Student: The target is the PqqA peptide chaperone from Campylobacterales: MHKEKLIAVNNHFQLQFEKAQDCFVLLYPEGMVQLNQSAGEIMNQCDGTKNFNQIVETLEKKFDMSGLEKDVEAFFTEAFERKWVNYVD

The starting nanobody is: ELQLVESGGGLVQAGGSLTVSCAASGRRVALDAMGWSRQAPGKERELVAVIELFGSAKYADTVKGRFTISRDNAKNTLYLQMNSLKPEDTAMYYCAAKTVTRDDEDYWGQGTQVTVSG

In silico complex, binder last:
């Protein structure tokens, strides 16, 4: 994982909050992926303006938490594998 | 593979308190939606409490104000603090984990028995 590179939701998907499902979803041509709250909050930071460390810091401040680095890293390992996100730079 | 192991169940008098624990192994569960469910003899399993990393805990009406769900992500462990216990709380208590996609199957522990006499 390249922690200094900016991370964005892959253009194949559109992240949005769906009222009917009461969750964030990743929309794609053949369907959608319903995210749990934690995954949705992390994906919502992936707008191409922040790298991994900045995303962790933003989440820790937003939710008044610490020690998220390993858990967010584990999330991105899966998110990159599933091609939900890519690097901008 | 993820495994969930509950502990801390036992016999307690009505009005008493008990904490049950759920140790996760095989992977980190901080991003999972974690919860406790219970099943009394002859009844269907019911959701008791659920917590996500960033969200407030949610509780069944029957336990609200008496039970507190919490997690220690460093220890990969989920807790349920049960106060003001009633005989109606007697059940097998199960830990469950739902992954980052809501459509996937839940992982369940084997359960820990809580018996409230009174």
């Amino acid at each position: 994982m390249h922690k200094e590179k900016l991370i964005a939701v892959n253009n194949h998907f559109q992240l949005q909050f769906e009222k009917a499902q009461d969750c964030f979803v990743l929309l794609y041509p053949e369907g959608m992926v319903q995210l749990n709250q934690s995954a949705g909050e992390i994906m919502n930071q992936c707008d191409g303006t922040k790298n991994f460390n900045q995303i962790v810091e933003t989440l820790e401040k937003k939710f008044d938490m610490s020690g998220l680095e390993k858990d967010v890293e584990a999330f991105f390992t899966e998110a990159f594998e599933r091609k939900w996100v890519n690097y901008v730079d | 593979e993820l495994q969930l192991v509950e502990s801390g169940g036992g016999l307690v008098q009505a009005g008493g308190s008990l904490t049950v624990s759920c140790a996760a192994s095989g992977r980190r569960v901080a991003l999972d939606a974690m919860g406790w469910s219970r099943q009394a003899p002859g009844k269907e399993r019911e959701l008791v409490a659920v917590i996500e990393l960033f969200g407030s805990a949610k509780y069944a009406d029957t336990v609200k104000g008496r039970f507190t769900i919490s997690r220690d992500n460093a220890k990969n462990t989920l807790y349920l603090q049960m106060n003001s216990l009633k005989p109606e709380d007697t059940a097998m208590y199960y830990c469950a984990a739902k992954t980052v996609t809501r459509d996937d199957e839940d992982y369940w522990g084997q359960g820990t028995q809580v018996t409230v006499s009174g």

Tutor: Every structure and every effect on binding here comes from computational prediction, not from measurement.

Student: Might the Phe54Lys mutant be expected to bind the target more poorly?

Tutor: Yes, poorer binding is expected, so the starting design remains our reference. In the binder's CDR2, Phe54 rests against the target's Ser38, Glu41, Phe63, Met65 and Leu68. Lysine keeps only Phe63. A flexible, charged chain is probably a poor substitute for a ring on this largely nonpolar patch.

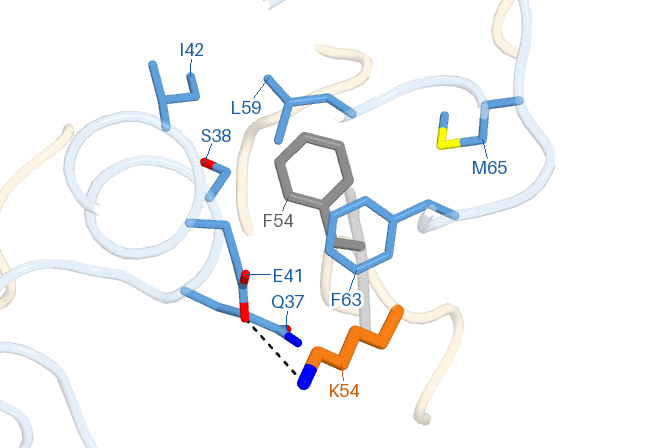
Phe54Lys, with the old side chain in gray, the new one in orange, and target residues including Glu41, Phe63 and Met65 in blue. In every panel, a dashed line is a polar contact in that particular model; the text goes by what most predictions agree on, which may be fewer bonds.

Student: Explain what Leu53Arg does to binding.

Tutor: It leaves predicted binding about unchanged, and the reference stays. Arginine keeps this CDR2 position's contact with the target's Met65 and adds a salt bridge to its Asp71. The charge pair may only just repay the cost of shedding water and ordering a long side chain.

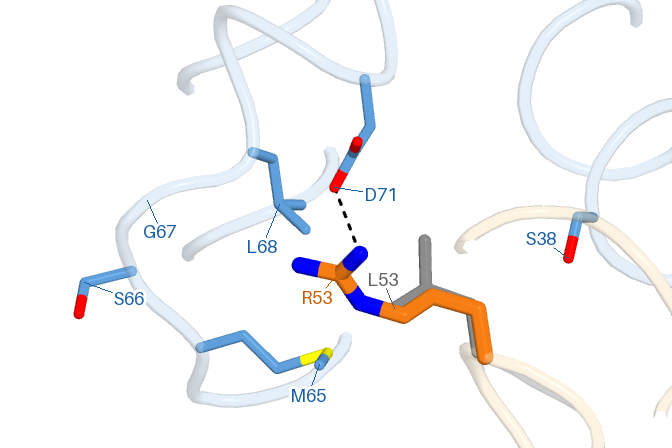
Leu53Arg beside the target's Met65, Leu68 and Asp71.

Student: Is the Gly55Asn mutant a stronger binder?

Tutor: No, it is predicted to bind about as well, and the edit is not kept. The backbone hydrogen bond from Gly55 in CDR2 to the target's Gln37 disappears, and asparagine only grazes that residue. The backbone of the binder's Phe54 bonds to Gln37 instead, which may compensate.

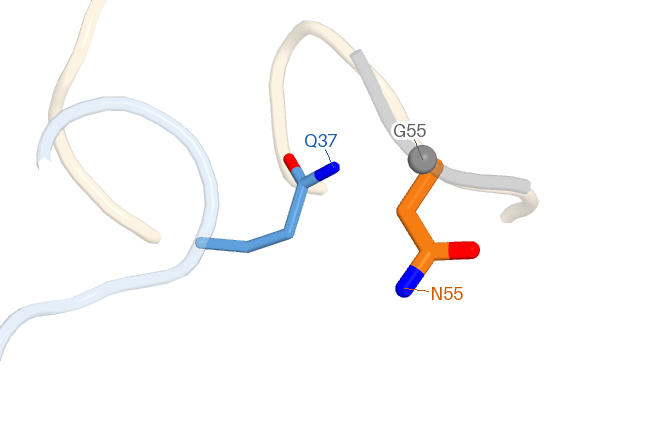
Gly55Asn beside the target's Gln37.

Student: Does Leu31Tyr + Phe54Gln retain, exceed or fall short of the reference's binding?

Tutor: It is predicted to fall far short. In the reference, Leu31 in CDR1 lies against the target's Ser38, Ile42, Asp71 and Phe75, while the binder's Phe54 covers its nonpolar patch. The mutant cannot be placed reliably, so there are no new contacts to read. Enlarging one hydrophobic anchor while making another polar could be responsible, but their shares cannot be separated.

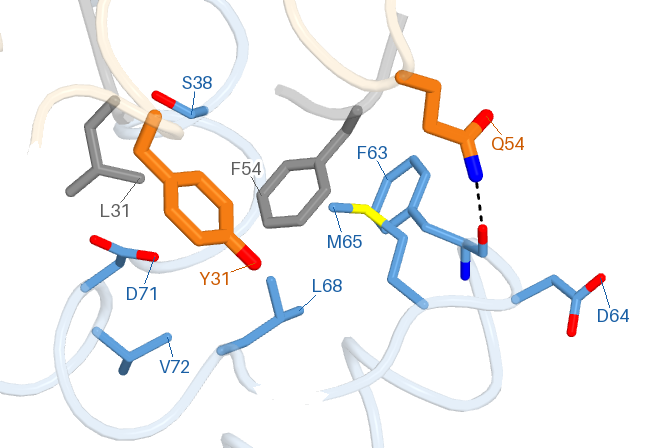
Leu31Tyr + Phe54Gln with the target's Ser38, Phe63, Met65 and Asp71.

Student: Would you expect Glu52Asp + Thr99Ser to help the binder engage the target?

Tutor: No, it is expected to hinder engagement severely. Glu52 in CDR2 hydrogen-bonds to the target's backbone at Gln37 and Ser38, and the backbone of Thr99 in CDR3 bonds to the target's Asn36. Aspartate may be too short to make glutamate's bonds, but that is a guess, with two edits and no trustworthy arrangement of the mutant complex.

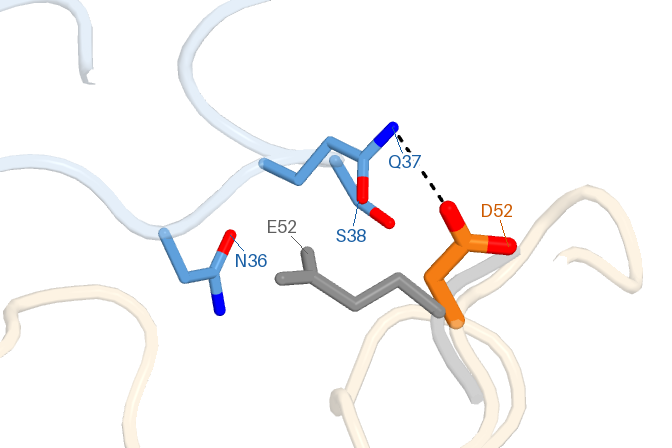
Glu52Asp with the target's Asn36, Gln37 and Ser38.

Student: Might Val100Ile + Arg102Lys bind more poorly?

Tutor: No, it is predicted to bind better, and it becomes the reference. Both CDR3 positions keep their backbone bonds, to the target's Asn36 and Gln34 respectively. Isoleucine retains valine's contacts with the target's Ala39, Phe75 and Trp84 and also reaches Glu78. Lysine sits much as arginine does, without the bond to the target's Gln21 backbone. Fuller packing by isoleucine is plausible, though neither edit appears alone.

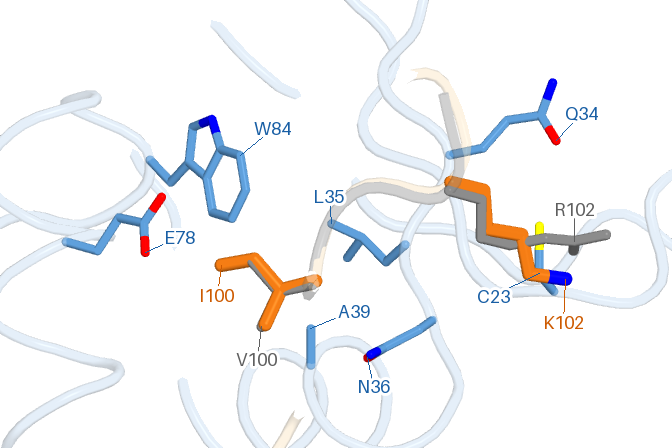
Val100Ile + Arg102Lys among the target's Gln34, Asn36, Glu78 and Trp84.

Student: What does Thr99Leu + Lys102Tyr do to binding?

Tutor: It impairs predicted binding. Both positions keep their backbone bonds, but tyrosine lacks lysine's contact with the target's Cys23, and the binder's Ile100 loses touch with the target's Ala39. The bulkier side chains may shift how CDR3 sits.

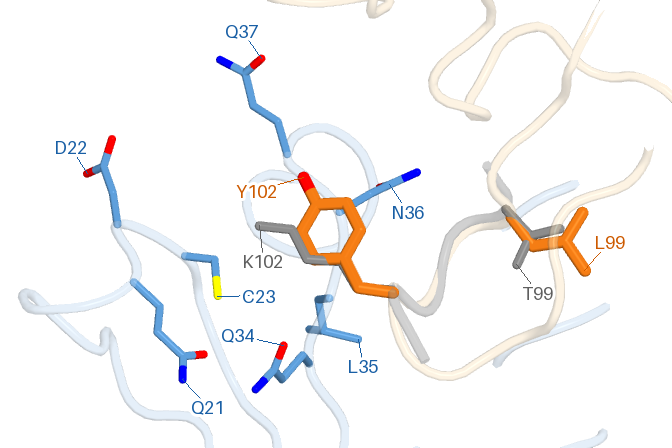
Thr99Leu + Lys102Tyr near the target's Cys23, Gln34 and Asn36.

Student: Is the Phe54Tyr mutant a stronger binder?

Tutor: No, it is modelled as a weaker one. In the current reference, Phe54 contacts the target's Ser38, Glu41, Ile42, Leu59, Phe63, Met65 and Leu68. Tyrosine meets only Gln37, Glu41 and Phe63. Burying a hydroxyl without a partner is costly, which probably keeps the ring from settling into the pocket.

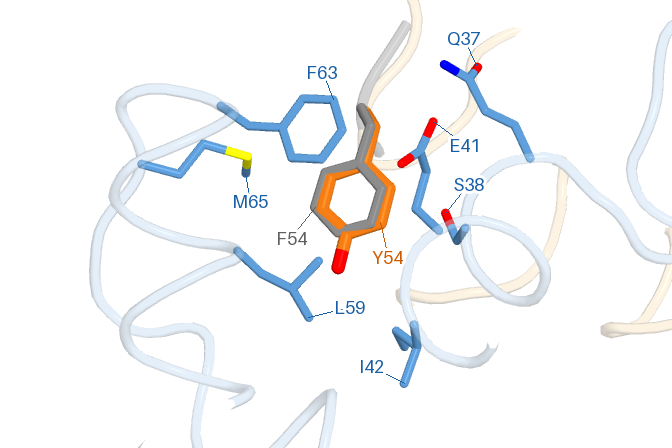
Phe54Tyr with the target's Gln37, Glu41, Ile42, Leu59 and Phe63.

Student: Determine whether Thr99Gly retains, exceeds or falls short of the reference's binding.

Tutor: It exceeds it in the prediction and becomes the new reference. The contacts do not explain why. Position 99 loses its backbone bond to the target's Asn36, and the binder's Lys102 loses some packing, although its Phe54 gains a backbone bond to the target's Gln37. Glycine may let CDR3 adopt a less strained shape.

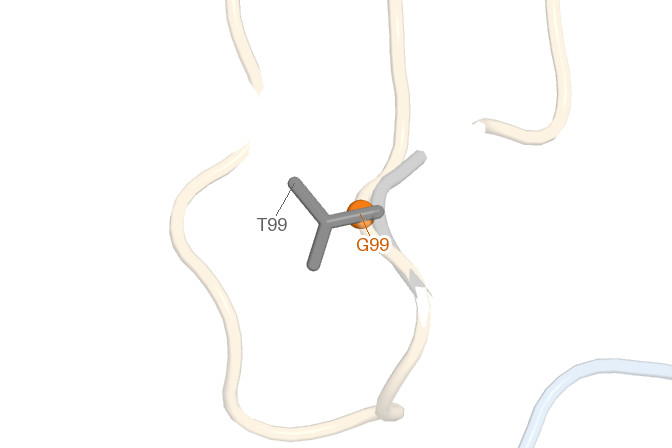
Thr99Gly, with no target residue close enough to be drawn.

Student: Would you expect Ala30Ser + Lys98Gln + Thr101Val to help engagement?

Tutor: Yes, it is expected to help, and all three edits join the reference. In CDR1, serine turns alanine's simple contact with the target's Asp71 into a hydrogen bond. In CDR3, Gln98 brushes the target's Asn36, where lysine has no consistent contact. Val101 lies against the target's Val33 and Trp84 just as threonine does, and may suit those nonpolar neighbors better. Any of these could contribute.

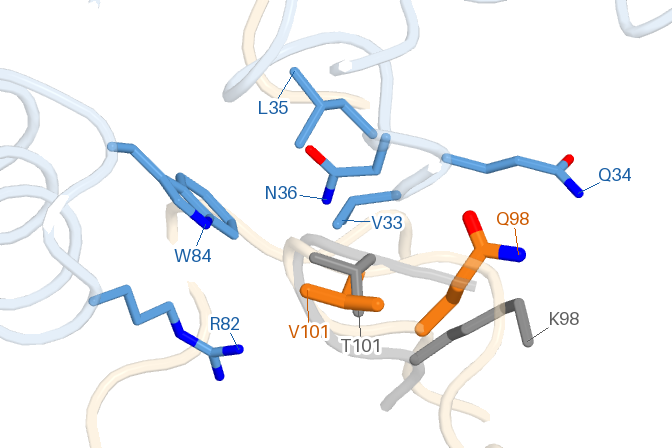
Lys98Gln + Thr101Val with the target's Val33, Asn36 and Trp84.

Student: Might Leu31Ser + Glu52Ser be expected to bind more poorly?

Tutor: Yes, much poorer binding is expected. The reference's Leu31 makes backbone bonds to the target's Asn36 and Ser38 and nestles against Asp71, Ala74 and Phe75. The binder's Glu52 bonds to the target's Gln37 backbone. The serines hardly reach the target, so they seem too small to stand in for these side chains.

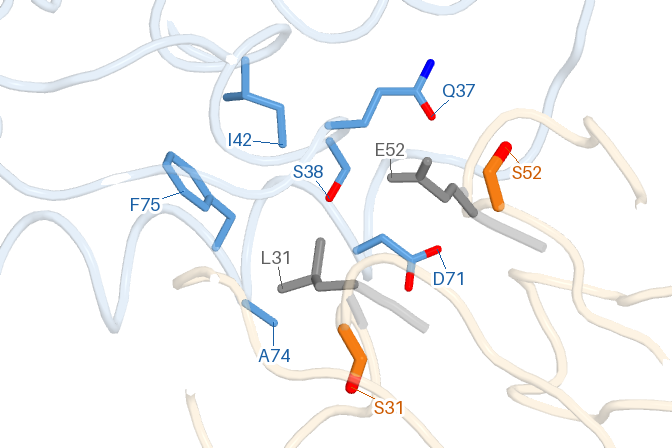
Leu31Ser + Glu52Ser with the target's Gln37, Ser38, Ala74 and Phe75.

Student: Explain what Leu31Gln + Ile100Leu + Asp103Leu does to binding.

Tutor: It greatly impairs predicted binding. Gln31 keeps the backbone bonds but loses leucine's packing on the target's Asp71, Ala74 and Phe75. Leu100 preserves most of isoleucine's contacts, while Leu103 in CDR3 still touches the target's Gln34 but cannot make aspartate's hydrogen bond to it. The losses at binder positions 31 and 103 look the likelier causes, though neither is isolated.

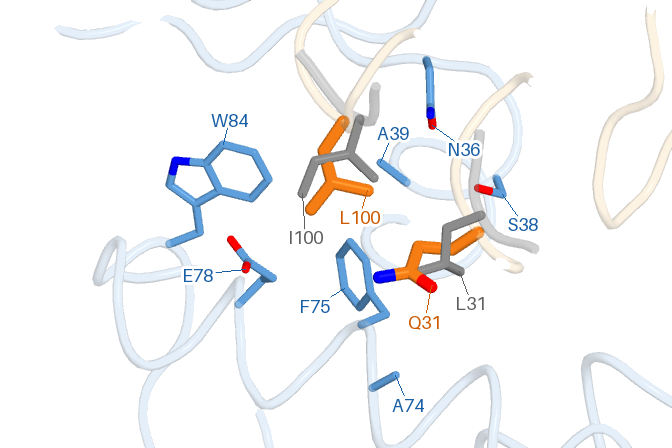
Leu31Gln + Ile100Leu among the target's Asn36, Ala74, Phe75 and Trp84.

Student: Is Leu53Thr + Lys102Phe a stronger binder?

Tutor: No, it is predicted to be far weaker. Leu53 now sits against the target's Ser38 and Asp71, whereas threonine touches Met65 instead. Phenylalanine reproduces lysine's contacts, but the binder's Asp103 loses its bond to the target's Gln34, and its Ile100 loses the target's Glu78. Both loops may be disturbed, though these changes do not fully explain so large a drop.

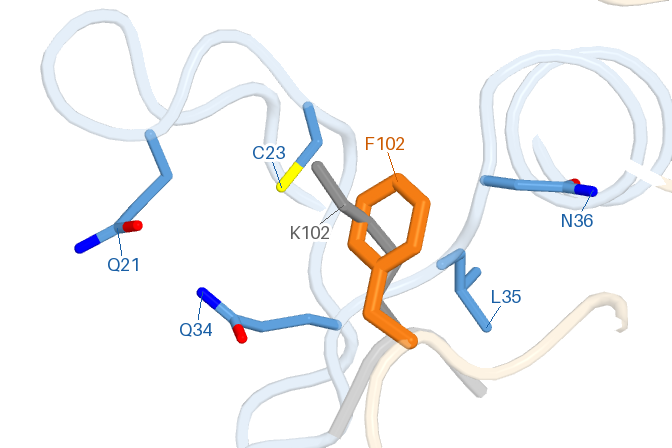
Lys102Phe beside the target's Cys23, Gln34, Leu35 and Asn36.

Student: Does Ile100Val + Val101Thr retain, exceed or fall short of the reference's binding?

Tutor: Its computed binding falls short. Both edits restore starting residues. Val100 loses packing against the target's Asn36 and Glu78, and Thr101 returns a hydroxyl to the surface formed by the target's Val33 and Trp84. This suggests that the larger, more nonpolar pair fits better, without showing which member matters more.

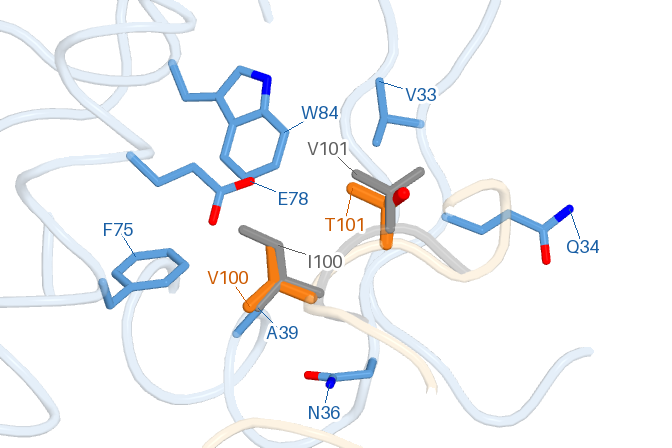
Ile100Val + Val101Thr with the target's Val33, Phe75, Glu78 and Trp84.

Student: Would you expect Leu31Asp to help the binder engage?

Tutor: No, it is expected to hinder engagement greatly. Aspartate still touches the target's Phe75 and even bonds to its backbone, but loses the contacts with Asp71 and Ala74 and the bond to Asn36. A negative charge probably sits badly on a nonpolar surface near the target's acidic Asp71. This single edit shows that the binder's Leu31 matters in its own right.

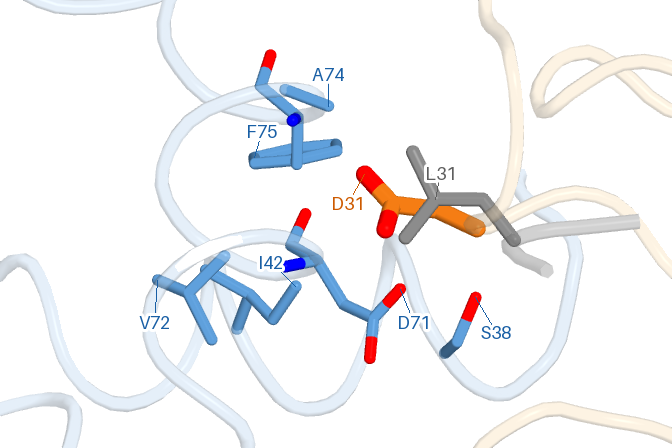
Leu31Asp with the target's Ser38, Asp71, Ala74 and Phe75.

Student: Might Ala33Asn + Leu53Ala + Gly99Ile bind more poorly?

Tutor: Yes, far poorer binding is expected. Position 33 in CDR1 stays at the fringe of the interface, Ala53 gives up leucine's packing on the target's Ser38 and Asp71, and Ile99 keeps the backbone bond to the target's Asn36 that glycine makes in this reference. The binder's Leu31, Phe54 and Ile100 all lose some contacts, so lost bulk at 53 and added bulk at 99 may unseat neighboring anchors.

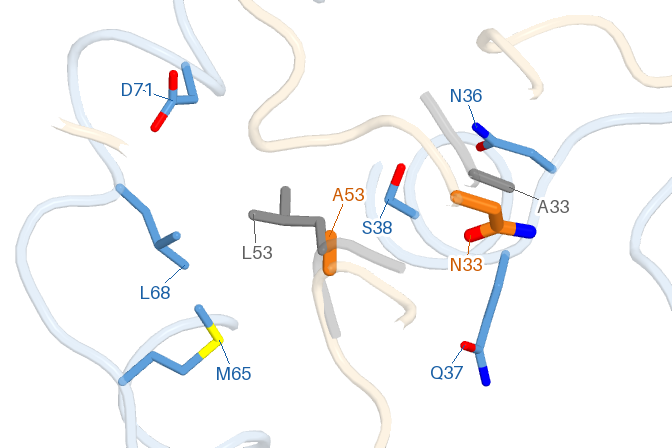
Ala33Asn + Leu53Ala near the target's Asn36, Ser38, Met65 and Asp71.

Student: What does Leu53Arg + Asp103Gly do to binding?

Tutor: It impairs modelled binding. Arginine again forms a salt bridge with the target's Asp71, in place of leucine's packing, while glycine loses aspartate's hold on the target's Gln34. Since Leu53Arg alone is about neutral, Asp103Gly is the likelier cause, although that comparison comes from the starting design.

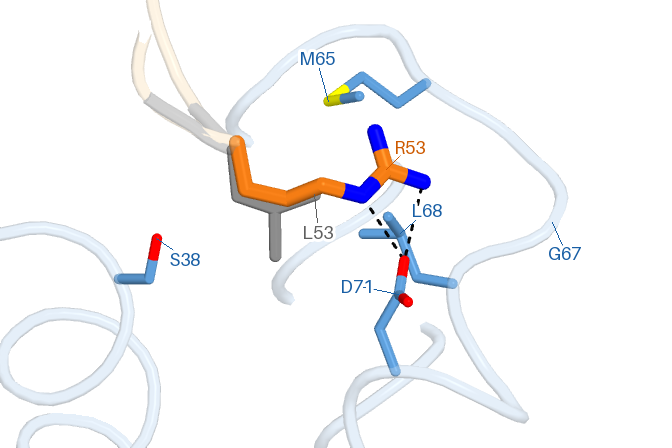
Leu53Arg with the target's Ser38, Met65 and Asp71.

Student: Is Leu53Ile + Asp104Phe a stronger binder?

Tutor: No, it is predicted to be weaker. Isoleucine trades the target's Ser38 and Asp71 for Met65, and the binder's Phe54 loses its contacts with the target's Gln37. Asp104 in CDR3 only skims the target's Arg82, and phenylalanine finds no lasting partner. Branching near the backbone at 53 may shift CDR2, but either edit could be responsible.

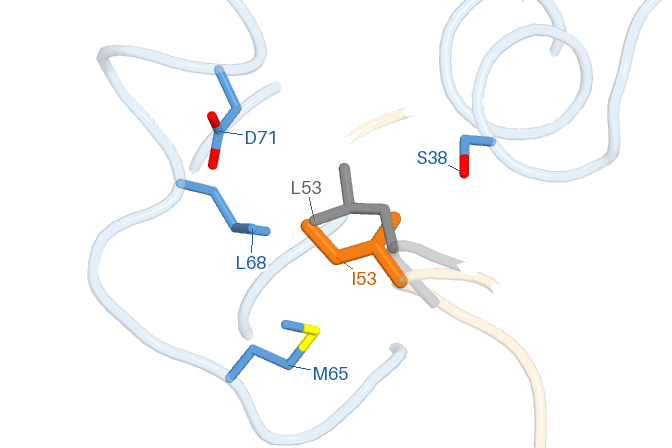
Leu53Ile with the target's Ser38, Met65, Leu68 and Asp71.

Student: Which design comes out best overall?

Tutor: The one carrying Ala30Ser + Lys98Gln + Thr99Gly + Val100Ile + Thr101Val + Arg102Lys. It is predicted to bind far better than the start, with a confidently modelled interface. Its sequence is: ELQLVESGGGLVQAGGSLTVSCAASGRRVSLDAMGWSRQAPGKERELVAVIELFGSAKYADTVKGRFTISRDNAKNTLYLQMNSLKPEDTAMYYCAAQGIVKDDEDYWGQGTQVTVSG

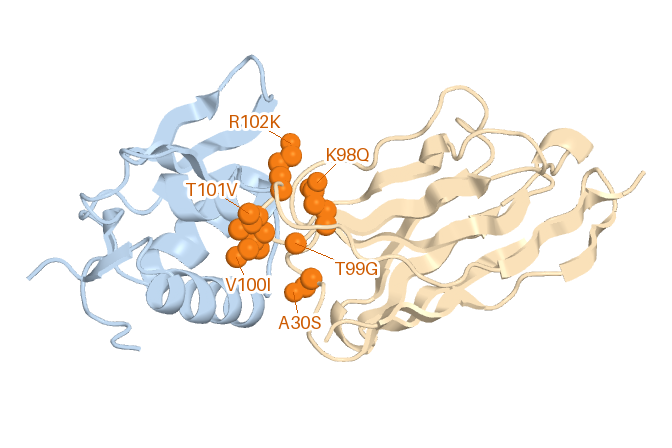
The whole final complex, with the target in pale blue, the binder in pale orange, and side chains that differ from the start as orange spheres.

Student: What does this target want from a binder?

Tutor: The predictions favor a well-fitted hydrophobic anchor in each binder loop. Leu31 lies against the target's Ala74 and Phe75, Phe54 fills the target pocket lined by Ile42, Leu59, Phe63, Met65 and Leu68, and Ile100 with Val101 covers the surface around the target's Trp84.

Around those anchors, they favor polar binder residues with partners in reach: Arg28 for a salt bridge and Ser30 for a hydrogen bond to the target's Asp71, Glu52 for the target's Gln37 backbone, and Asp103 for its Gln34. They also favor leucine at binder position 53, glycine at 99 and lysine at 102, with the CDR3 backbone bonded to the target's Gln34 and Asn36. Several of these preferences rest only on combined edits.

The clearest things to avoid are charge or polarity at binder positions 31 and 54, including even a hydroxyl added to the ring at 54. Less certainly, the predictions disfavor shortening 52, adding bulk at 99, putting an aromatic ring at 102 and removing the hydrogen-bonding side chain at 103.